# An antibody Fv against UPF0235 protein LBMAG48_24980

An exposed valine stood out on one strand of the site, offering a small greasy patch amid charged side chains. It belonged to the target, UPF0235 protein LBMAG48_24980 from Planctomycetota. All structures and outcomes below came from a structural model and remain unverified predictions.

Target sequence: MAHKKSPPQTEPQRKSEKPSAFAWLAAQTPTQIDIRLKVVPGSRKTEIAGTYGDRLKIKVSAPPEDGKANAAVCDLLARTLGVSPRDVAIVAGATSPEKIVRIVGNCDLGKLA

Starting Fv: VH: QVQLVQSGAEVKKPGSSVKVSCKASGGTESYYMISWVRQAPGQGLEWMGWIEVVFGTTNYAQKFQGRVIITADESSNTAYMELNSLKSEDTAVYYCAKAEPLPGSRYSTQLYYYLDIWGQGTMVTVSS VL: DIVLTQTPLSLPVSLGDQASISCRSSQSLLDSNGNSYLHWYLQKPGQSPKLLIHKVSNRDSGVPDRFSGSGSGTDFTLKISRVEAEDLGVYFCSQATDTGTSTFGAGTKLELK

Predicted structure:
């Protein structure tokens, strides 16, 4: 395995910024994307409410009980990205307002901005 | 590929505590859950609990409730399992394992998971 | 708690034999999406357990195709079409969720006769 110098040090004078297209992007591989979310259930509208720190804030009208908010979040993301709902799932924080969602396949994350 | 490296073997007296570390290193994939499983000599595998490392949520096997504390330090990619009030029957190899989540049905309120990468194990011997 | 019962507990074989290991769950592992969430691990002598198969039939990377898993609901089977020396060890079935107790079968020791 070719290893880039793991301690190349941040170059002198340069900020050690890794470009990230989006603050809420948790991980990305060729086959899937993980996004950090902040979910607000019981809202008047179901909508993407923008970046909130390192999370994508999502409001859903669905209540939090019985998986309804999670389903609404996944459905909204699937509609917005034009992907199948079966390719969108919560992978961390299932019972928490702070969650990780996984999207399988390719999609244009700019549609969430 | 992520690897899990655990702290070294320990010999403990009854009534004391042990804290085993599990450091994730290598690879580029994120991990979100660490599970702890032990194996007494000549015995099978016994689940102790897990931690979701991003949010700090834990779940413990009933047998270990009140004696086990699982924590994580996200900044160092290290999880810890502390077992208190040790007894001779706690002599075992203690494993950490990376849990890979699997989605359930549309309205599921739980995650299913499997353990795709295991640490090398930490022998804890409790003897008088 | 879900109890997983493996049979047999000891399975003596000759190299080249077909081997079959049963795992029976005290409760259905079937979700409404049609999936059953039962996994298999192999622990070779002196080693940590390693994932063999997840979600009934999905072989982990590098696992040879002589290993196959099948079943649904409460009854599951692991088959090895032609046992090789590297296959010897203890096989465990398992189920796990984030809200319940994760459990393992007692193990099946695959050993030379």
């Amino acid at each position: 395995m070719a290893h880039k110098k793991s301690p190349p040090q941040t170059e002198p004078q340069r900020k050690s910024e890794k470009p990230s297209a989006f603050a809420w992007l948790a991980a990305q591989t060729p086959t899937q994307i993980d996004i950090r979310l902040k979910v607000v259930p019981g809202s008047r509208k179901t909508e993407i409410a923008g970046t909130y720190g390192d999370r994508l804030k999502i409001k859903v009208s669905a209540p939090p009980e019985d998986g309804k908010a999670n389903a609404a979040v996944c459905d909204l993301l699937a509609r917005t990205l034009g992907v199948s709902p079966r390719d969108v799932a919560i992978v961390a924080g299932a019972t928490s307002p702070e969650k990780i969602v996984r999207i399988v396949g390719n999609c244009d994350l700019g549609k969430l901005a | 590929q992520v690897q899990l490296v655990q702290s070294g073997a320990e010999v403990k007296k009854p009534g004391s505590s042990v804290k085993v570390s599990c450091k994730a290193s290598g690879g580029t994939e994120s991990y979100y859950m660490i599970s702890w499983v032990r194996q007494a000599p000549g015995q099978g595998l016994e689940w102790m609990g897990w931690i979701e490392v991003v949010f700090g949520t834990t779940n413990y096997a009933q047998k270990f409730q009140g004696r086990v504390i699982i924590t994580a330090d996200e900044s160092s990619n290290t999880a810890y399992m502390e077992l208190n009030s040790l007894k001779s029957e706690d002599t075992a190899v203690y494993y950490c394992a990376k849990a890979e989540p699997l989605p359930g049905s549309r309205y599921s309120t739980q995650l299913y998971y499997y353990l795709d990468i295991w640490g090398q194990g930490t022998m804890v011997t409790v003897s008088s | 708690d879900i109890v997983l019962t493996q049979t047999p507990l000891s399975l003596p074989v000759s190299l080249g034999d077909q081997a079959s290991i049963s795992c029976r769950s005290s409760q259905s592992l079937l979700d409404s999406n049609g999936n059953s969430y039962l996994h298999w691990y192999l622990q070779k002598p002196g080693q940590s357990p390693k994932l063999l198969i997840h979600k009934v039939s999905n072989r982990d990377s590098g696992v040879p195709d002589r290993f196959s898993g099948s079943g649904s609901g409460t009854d599951f089977t692991l088959k090895i079409s032609r046992v090789e020396a590297e296959d010897l060890g203890v096989y465990f079935c398992s189920q796990a969720t984030d809200t319940g107790t994760s459990t393992f079968g007692a193990g099946t020791k695959l050993e030379l006769k």

Numbering is sequential along each chain. HC and LC mark the binder's heavy and light chains, and residues without either label are the target's. Each step was compared with the baseline, the best design up to that point.

## Step 1: HC p.Ser30Arg/p.Phe55Tyr/p.Tyr107Asp and LC p.Asp98Pro

Assuming the binder acquired these four swaps, the complex was predicted to be less stable. HC Arg30, in CDR-H1, put a positive charge near target Arg36. In CDR-H2, HC Tyr55 hydrogen-bonded to the Glu98 backbone but lost the phenylalanine's contact with Lys99 and Ile100.

In CDR-H3, HC Asp107 gave up the tyrosine's packing against Lys68 and Ala71, while LC Pro98 lost a faint touch on Ala94. The pose shifted, and repulsion and lost packing plausibly outweighed the new bond.

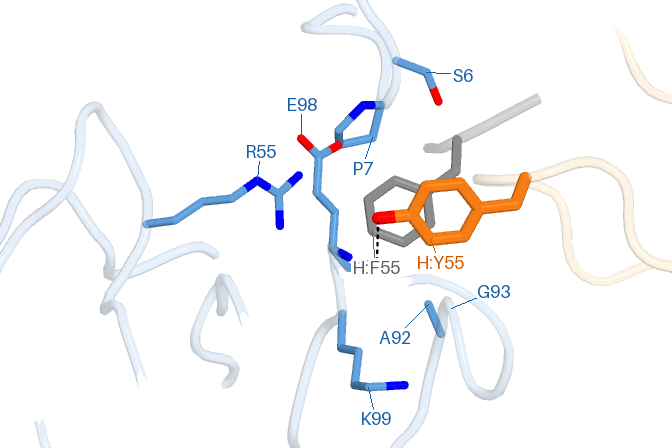
HC p.Phe55Tyr near target Ala92, Gly93, Glu98 and Lys99, with the old side chain gray, the new one orange and target residues blue. Throughout, dashed lines are the polar contacts of just the one model drawn; a bond that most other predictions lack is treated as absent in the text.

## Step 2: HC p.Ser30Glu/p.Tyr32Arg/p.Glu52Asp/p.Pro101Ile

With these swaps, the binder's modelled hold loosened sharply, and no reliable pose emerged. HC Tyr32 had hydrogen-bonded to target Asp34 and rested against Ile100, while HC Glu52 had touched Ala92 and HC Pro101 had touched Val91. Arginine could in principle pair with Asp34, but it lacks the tyrosine's ring. No single swap could be blamed.

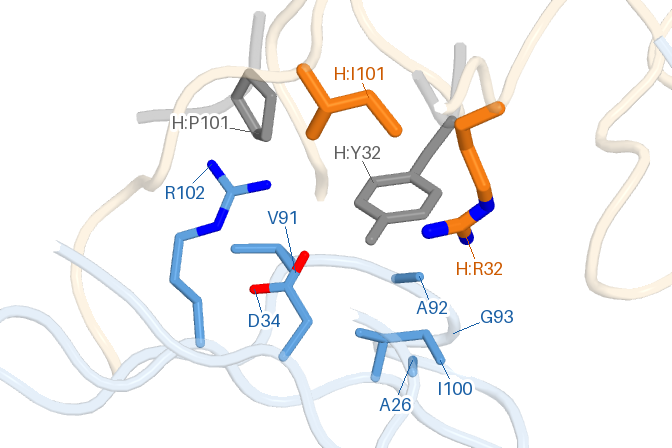
HC p.Tyr32Arg/p.Pro101Ile near target Asp34, Val91, Ile100 and Arg102.

## Step 3: HC p.Phe55Met/p.Leu111Phe

In predicted binding, this variant was severely impaired, and it could not be placed with confidence. HC Phe55 had spanned target Ala92, Gly93, Glu98, Lys99 and Ile100, a surface that flexible methionine might cover poorly. HC Leu111, in CDR-H3, had lain against Val91 and Ala94, where a ring may have been too bulky.

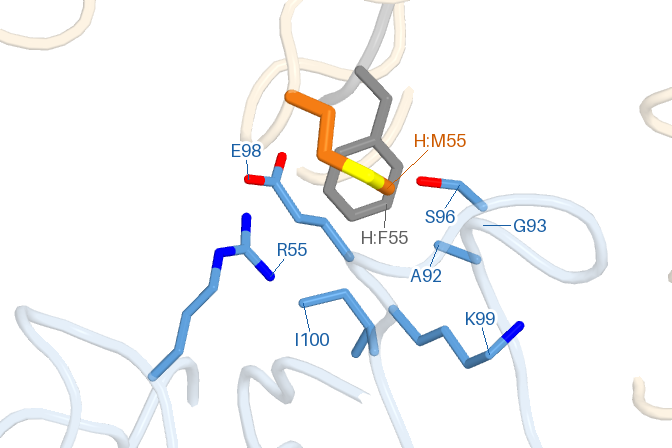
HC p.Phe55Met near target Ala92, Glu98, Lys99 and Ile100.

## Step 4: HC p.Glu100Asp/p.Pro103Trp

Given these CDR-H3 swaps, the complex was expected to be far less stable, and its pose became uncertain. HC Glu100 had formed a salt bridge with target Arg102, and HC Pro103 had sat against Ala89. Aspartate shortens the acid's reach, while tryptophan adds much bulk and removes proline's restraint on the loop. Either could have mattered.

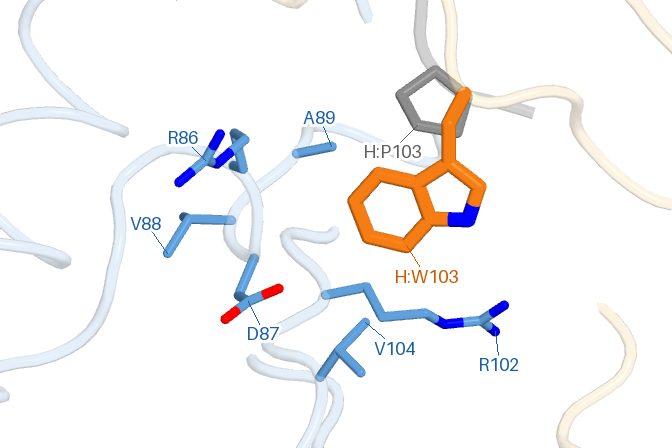
HC p.Pro103Trp near target Asp87, Ala89 and Arg102.

## Step 5: HC p.Phe55Leu/p.Pro101Leu/p.Pro103Leu and LC p.Ala96Ile

These swaps greatly loosened the computed hold, leaving no dependable pose. They removed the broad ring of HC Phe55 and both prolines that had met target Ala89 and Val91. LC Ala96 had made no lasting contact. Every replacement was hydrophobic, suggesting that greasiness could not substitute for shape.

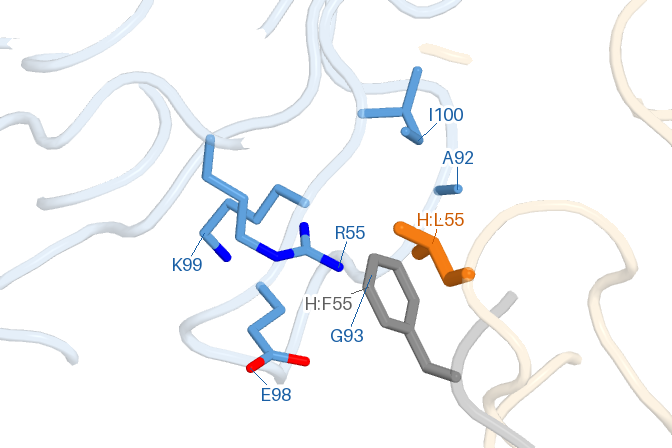
HC p.Phe55Leu near target Ala92, Glu98, Lys99 and Ile100.

## Step 6: HC p.Ala99His and LC p.His54Tyr/p.Ala96Val/p.Thr101Ile

Binding was predicted to be badly impaired, with no credible placement of the Fv. None of the original residues, including framework LC His54, had steadily touched the target, so contacts did not explain the result. Larger side chains may have disturbed the loops' support.

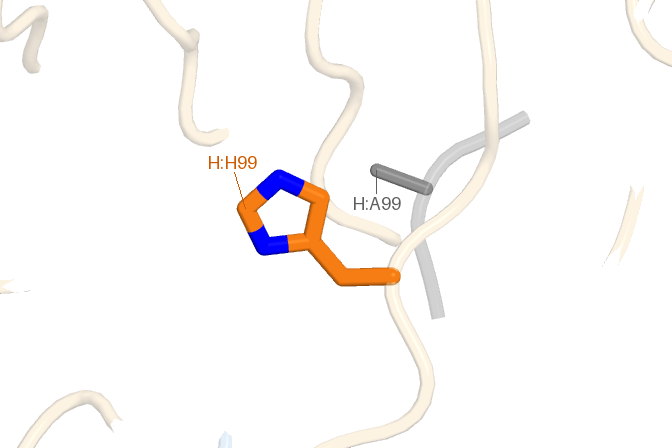
HC p.Ala99His, with no target residue close enough to be drawn.

## Step 7: HC p.Tyr32Gln/p.Phe55Met

With this pair, the modelled complex became less stable. HC Gln32 kept the hydrogen bond to target Asp34 but lost the tyrosine's packing on Asp34 and Ile100. HC Met55 retained only Glu98 among the phenylalanine's partners, and the pose moved. Neither position now covered Ile100, suggesting that the rings supplied more than a hydrogen bond could replace.

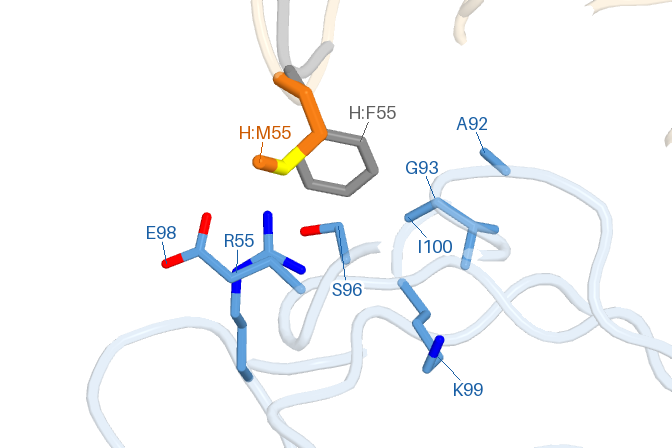
HC p.Phe55Met near target Gly93, Glu98 and Ile100.

## Step 8: HC p.Ser30Thr/p.Tyr32Val/p.Tyr107Val/p.Thr109Leu

The predicted hold weakened drastically with these swaps, and the pose was unresolved. Valine could offer neither the hydrogen bond from HC Tyr32 to target Asp34 nor, probably, the reach of HC Tyr107 toward Lys68 and Ala71. HC Thr109 had rested on Asp66, an unpromising neighbour for leucine. HC Ser30 had only grazed Ala26 and Ala27.

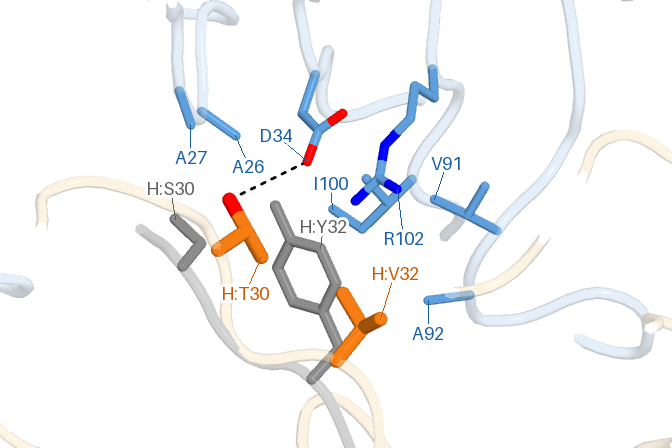
HC p.Tyr32Val/p.Ser30Thr near target Ala26, Ala27, Asp34 and Ile100.

## Step 9: HC p.Arg106Leu/p.Tyr107Asn/p.Leu111Ile and LC p.Asp98Ser

This variant's computed binding was impaired. HC Leu106 traded the arginine's salt bridge with target Asp75 for packing on Cys74 and Pro85. HC Asn107 merely brushed Gly67 and Ala71, and LC Ser98 made no steady contact.

In the shifted pose, HC Ile111 added Ala92 to its contacts and HC Glu52 hydrogen-bonded to the Gly93 backbone. These gains apparently did not repay the losses along the target's helix.

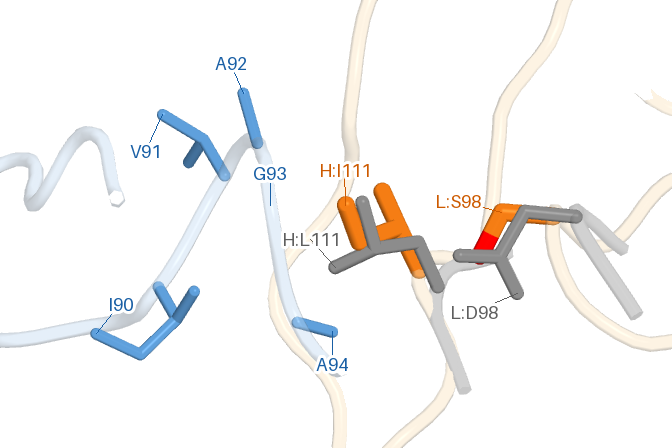
HC p.Leu111Ile and LC p.Asp98Ser near target Val91, Ala92 and Ala94.

## Step 10: HC p.Tyr31Gln/p.Glu52Ile/p.Pro101Leu/p.Leu111Ala

Once the binder took these swaps, the complex was predicted to be more stable, and all four entered the baseline. HC Leu101 kept the proline's contact with target Val91 and added a hydrogen bond from its backbone to Arg102. HC Ala111 kept Val91 but released Ala94. HC Ile52 only skimmed Ala92 and Gly93, and HC position 31 stayed out of steady contact.

The pose shifted, bringing HC Pro103 onto Val91, HC Tyr32 onto Ala26 and HC Val54 onto Arg36, while HC Glu100 lost its salt bridge. Better seating around Val91 may explain the gain, though no swap was isolated. Leucine at HC position 101 had also appeared in step 5, so its surroundings evidently mattered.

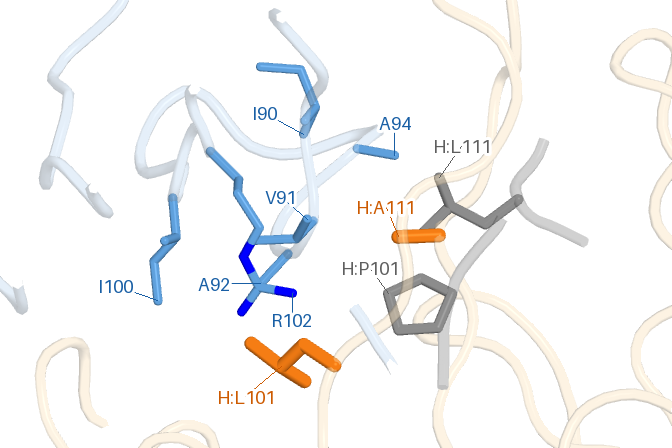
HC p.Leu111Ala/p.Pro101Leu near target Val91, Ala94 and Arg102.

## Step 11: HC p.Val54Gln/p.Phe55Val

With these CDR-H2 swaps, the expected hold loosened greatly, and no trustworthy pose remained. HC Val54 had leaned on target Arg36, while HC Phe55 had covered Arg55, Glu98, Lys99 and Ile100. A flat ring suits the carbon stems of such long side chains, which valine was probably too short to span.

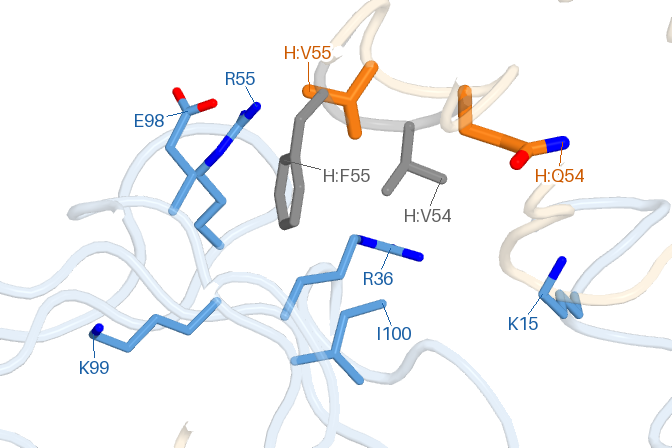
HC p.Phe55Val/p.Val54Gln laid onto the earlier design's pose, near target Arg36, Arg55, Glu98 and Ile100.

## Step 12: HC p.Ser30Asp/p.Tyr32Phe

Modelled binding was heavily impaired, and the Fv found no convincing position. Phenylalanine kept the ring at HC position 32 but lacked the hydroxyl for bonding to target Asp34. Together with step 7, this suggested that both features counted. However, the charge added at HC position 30, previously just grazing Ala26 and Ala27, could also have been responsible.

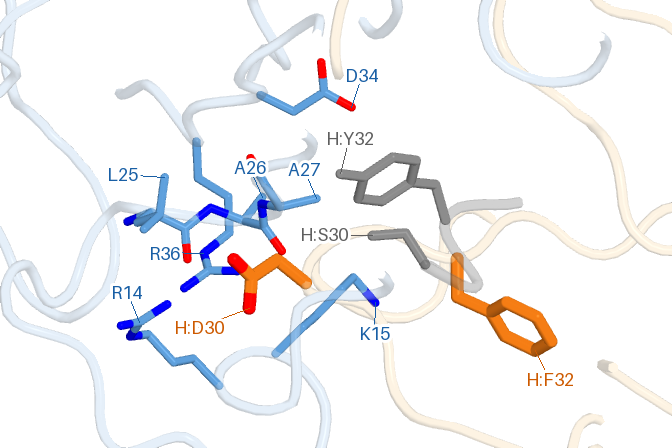
HC p.Tyr32Phe/p.Ser30Asp laid onto the earlier design's pose, near target Ala26, Ala27 and Asp34.

## Step 13: HC p.Ile52Leu/p.Glu100Thr

On acquiring this pair, the binder was predicted to form a more stable complex, and both swaps joined the baseline. HC Leu52 settled against target Ala92, which isoleucine had only skimmed. HC Thr100 made no steady contact, replacing a glutamate that by then hardly reached Arg102.

A closer nonpolar fit and removal of an unpaired charge may both have helped. The gain came despite HC Tyr32 leaving Ala26 and HC Val54 leaving Arg36.

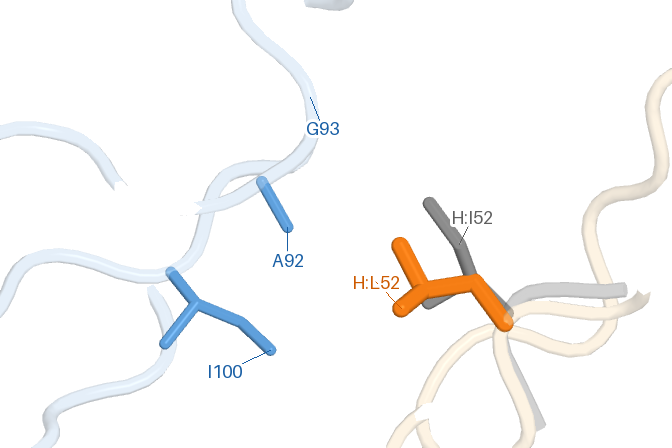
HC p.Ile52Leu near target Ala92, Gly93 and Ile100.

## Step 14: HC p.Phe55Leu/p.Gly104Ser/p.Tyr107Ile/p.Thr109Leu

With these swaps, the computed hold slackened severely, and the pose could not be trusted. HC Phe55, whose contacts now included target Arg36, lost its ring, as did HC Tyr107 beside Ala71. Leucine again replaced HC Thr109 next to Asp66, and serine may have constrained the loop where HC Gly104 had brushed Ile90. Their separate effects were unknown.

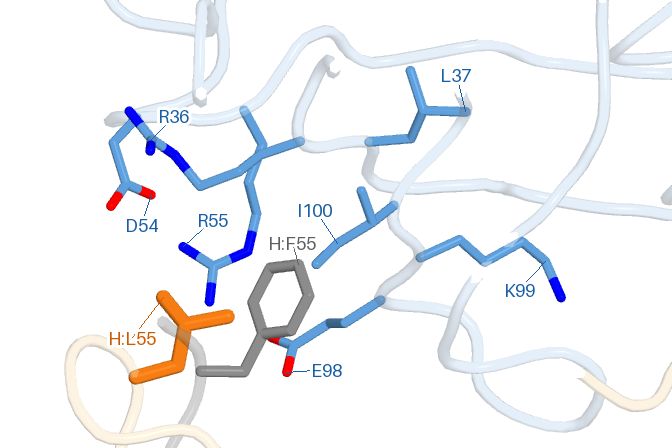
HC p.Phe55Leu laid onto the earlier design's pose, near target Arg36, Arg55, Glu98 and Ile100.

## The resulting design

The best design came from step 13 and carried HC p.Tyr31Gln/p.Glu52Leu/p.Glu100Thr/p.Pro101Leu/p.Leu111Ala, with LC unchanged. It was predicted to bind far better than the starting Fv, with moderate confidence in its interface.

Final Fv: VH: QVQLVQSGAEVKKPGSSVKVSCKASGGTESQYMISWVRQAPGQGLEWMGWILVVFGTTNYAQKFQGRVIITADESSNTAYMELNSLKSEDTAVYYCAKATLLPGSRYSTQAYYYLDIWGQGTMVTVSS VL: DIVLTQTPLSLPVSLGDQASISCRSSQSLLDSNGNSYLHWYLQKPGQSPKLLIHKVSNRDSGVPDRFSGSGSGTDFTLKISRVEAEDLGVYFCSQATDTGTSTFGAGTKLELK

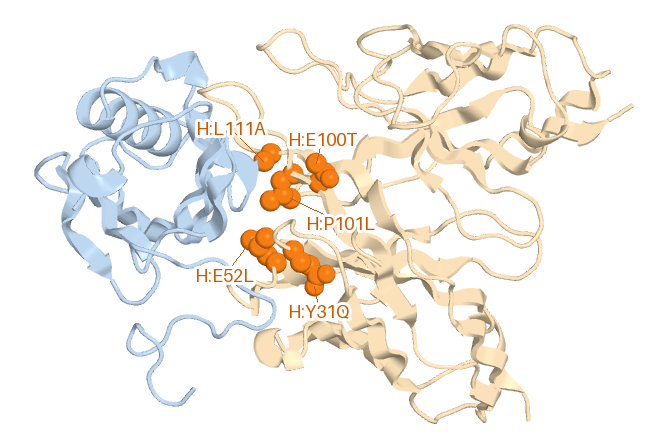
The whole final complex, with the target pale blue, the binder pale orange and side chains differing from the start as orange spheres.

## What the target wants

The predictions favored two aromatic residues meeting target Ile100: HC Tyr32, also hydrogen-bonded to Asp34, and HC Phe55, also lying across Arg36, Arg55, Glu98 and Lys99. They favored nonpolar side chains along the neighbouring strand, with HC Leu101, HC Pro103 and HC Ala111 around Val91, and HC Leu52 against Ala92. Target Arg102 could be met by a backbone hydrogen bond without a salt bridge.

Further out, the preferred design kept HC Arg106 paired with Asp75, HC Tyr107 on Ala71 and HC Thr109 on Asp66. LC Asp98 hydrogen-bonded to the backbone of Gly93 and Ala94, and LC Thr99 rested on Thr95.

The predictions disfavored every variant that replaced HC Tyr32, HC Phe55, HC Pro103 or HC Tyr107, put a charge at HC position 30, or placed leucine at HC position 109. Because swaps always came in groups, these are cautions about combinations, and no single position's effect was established.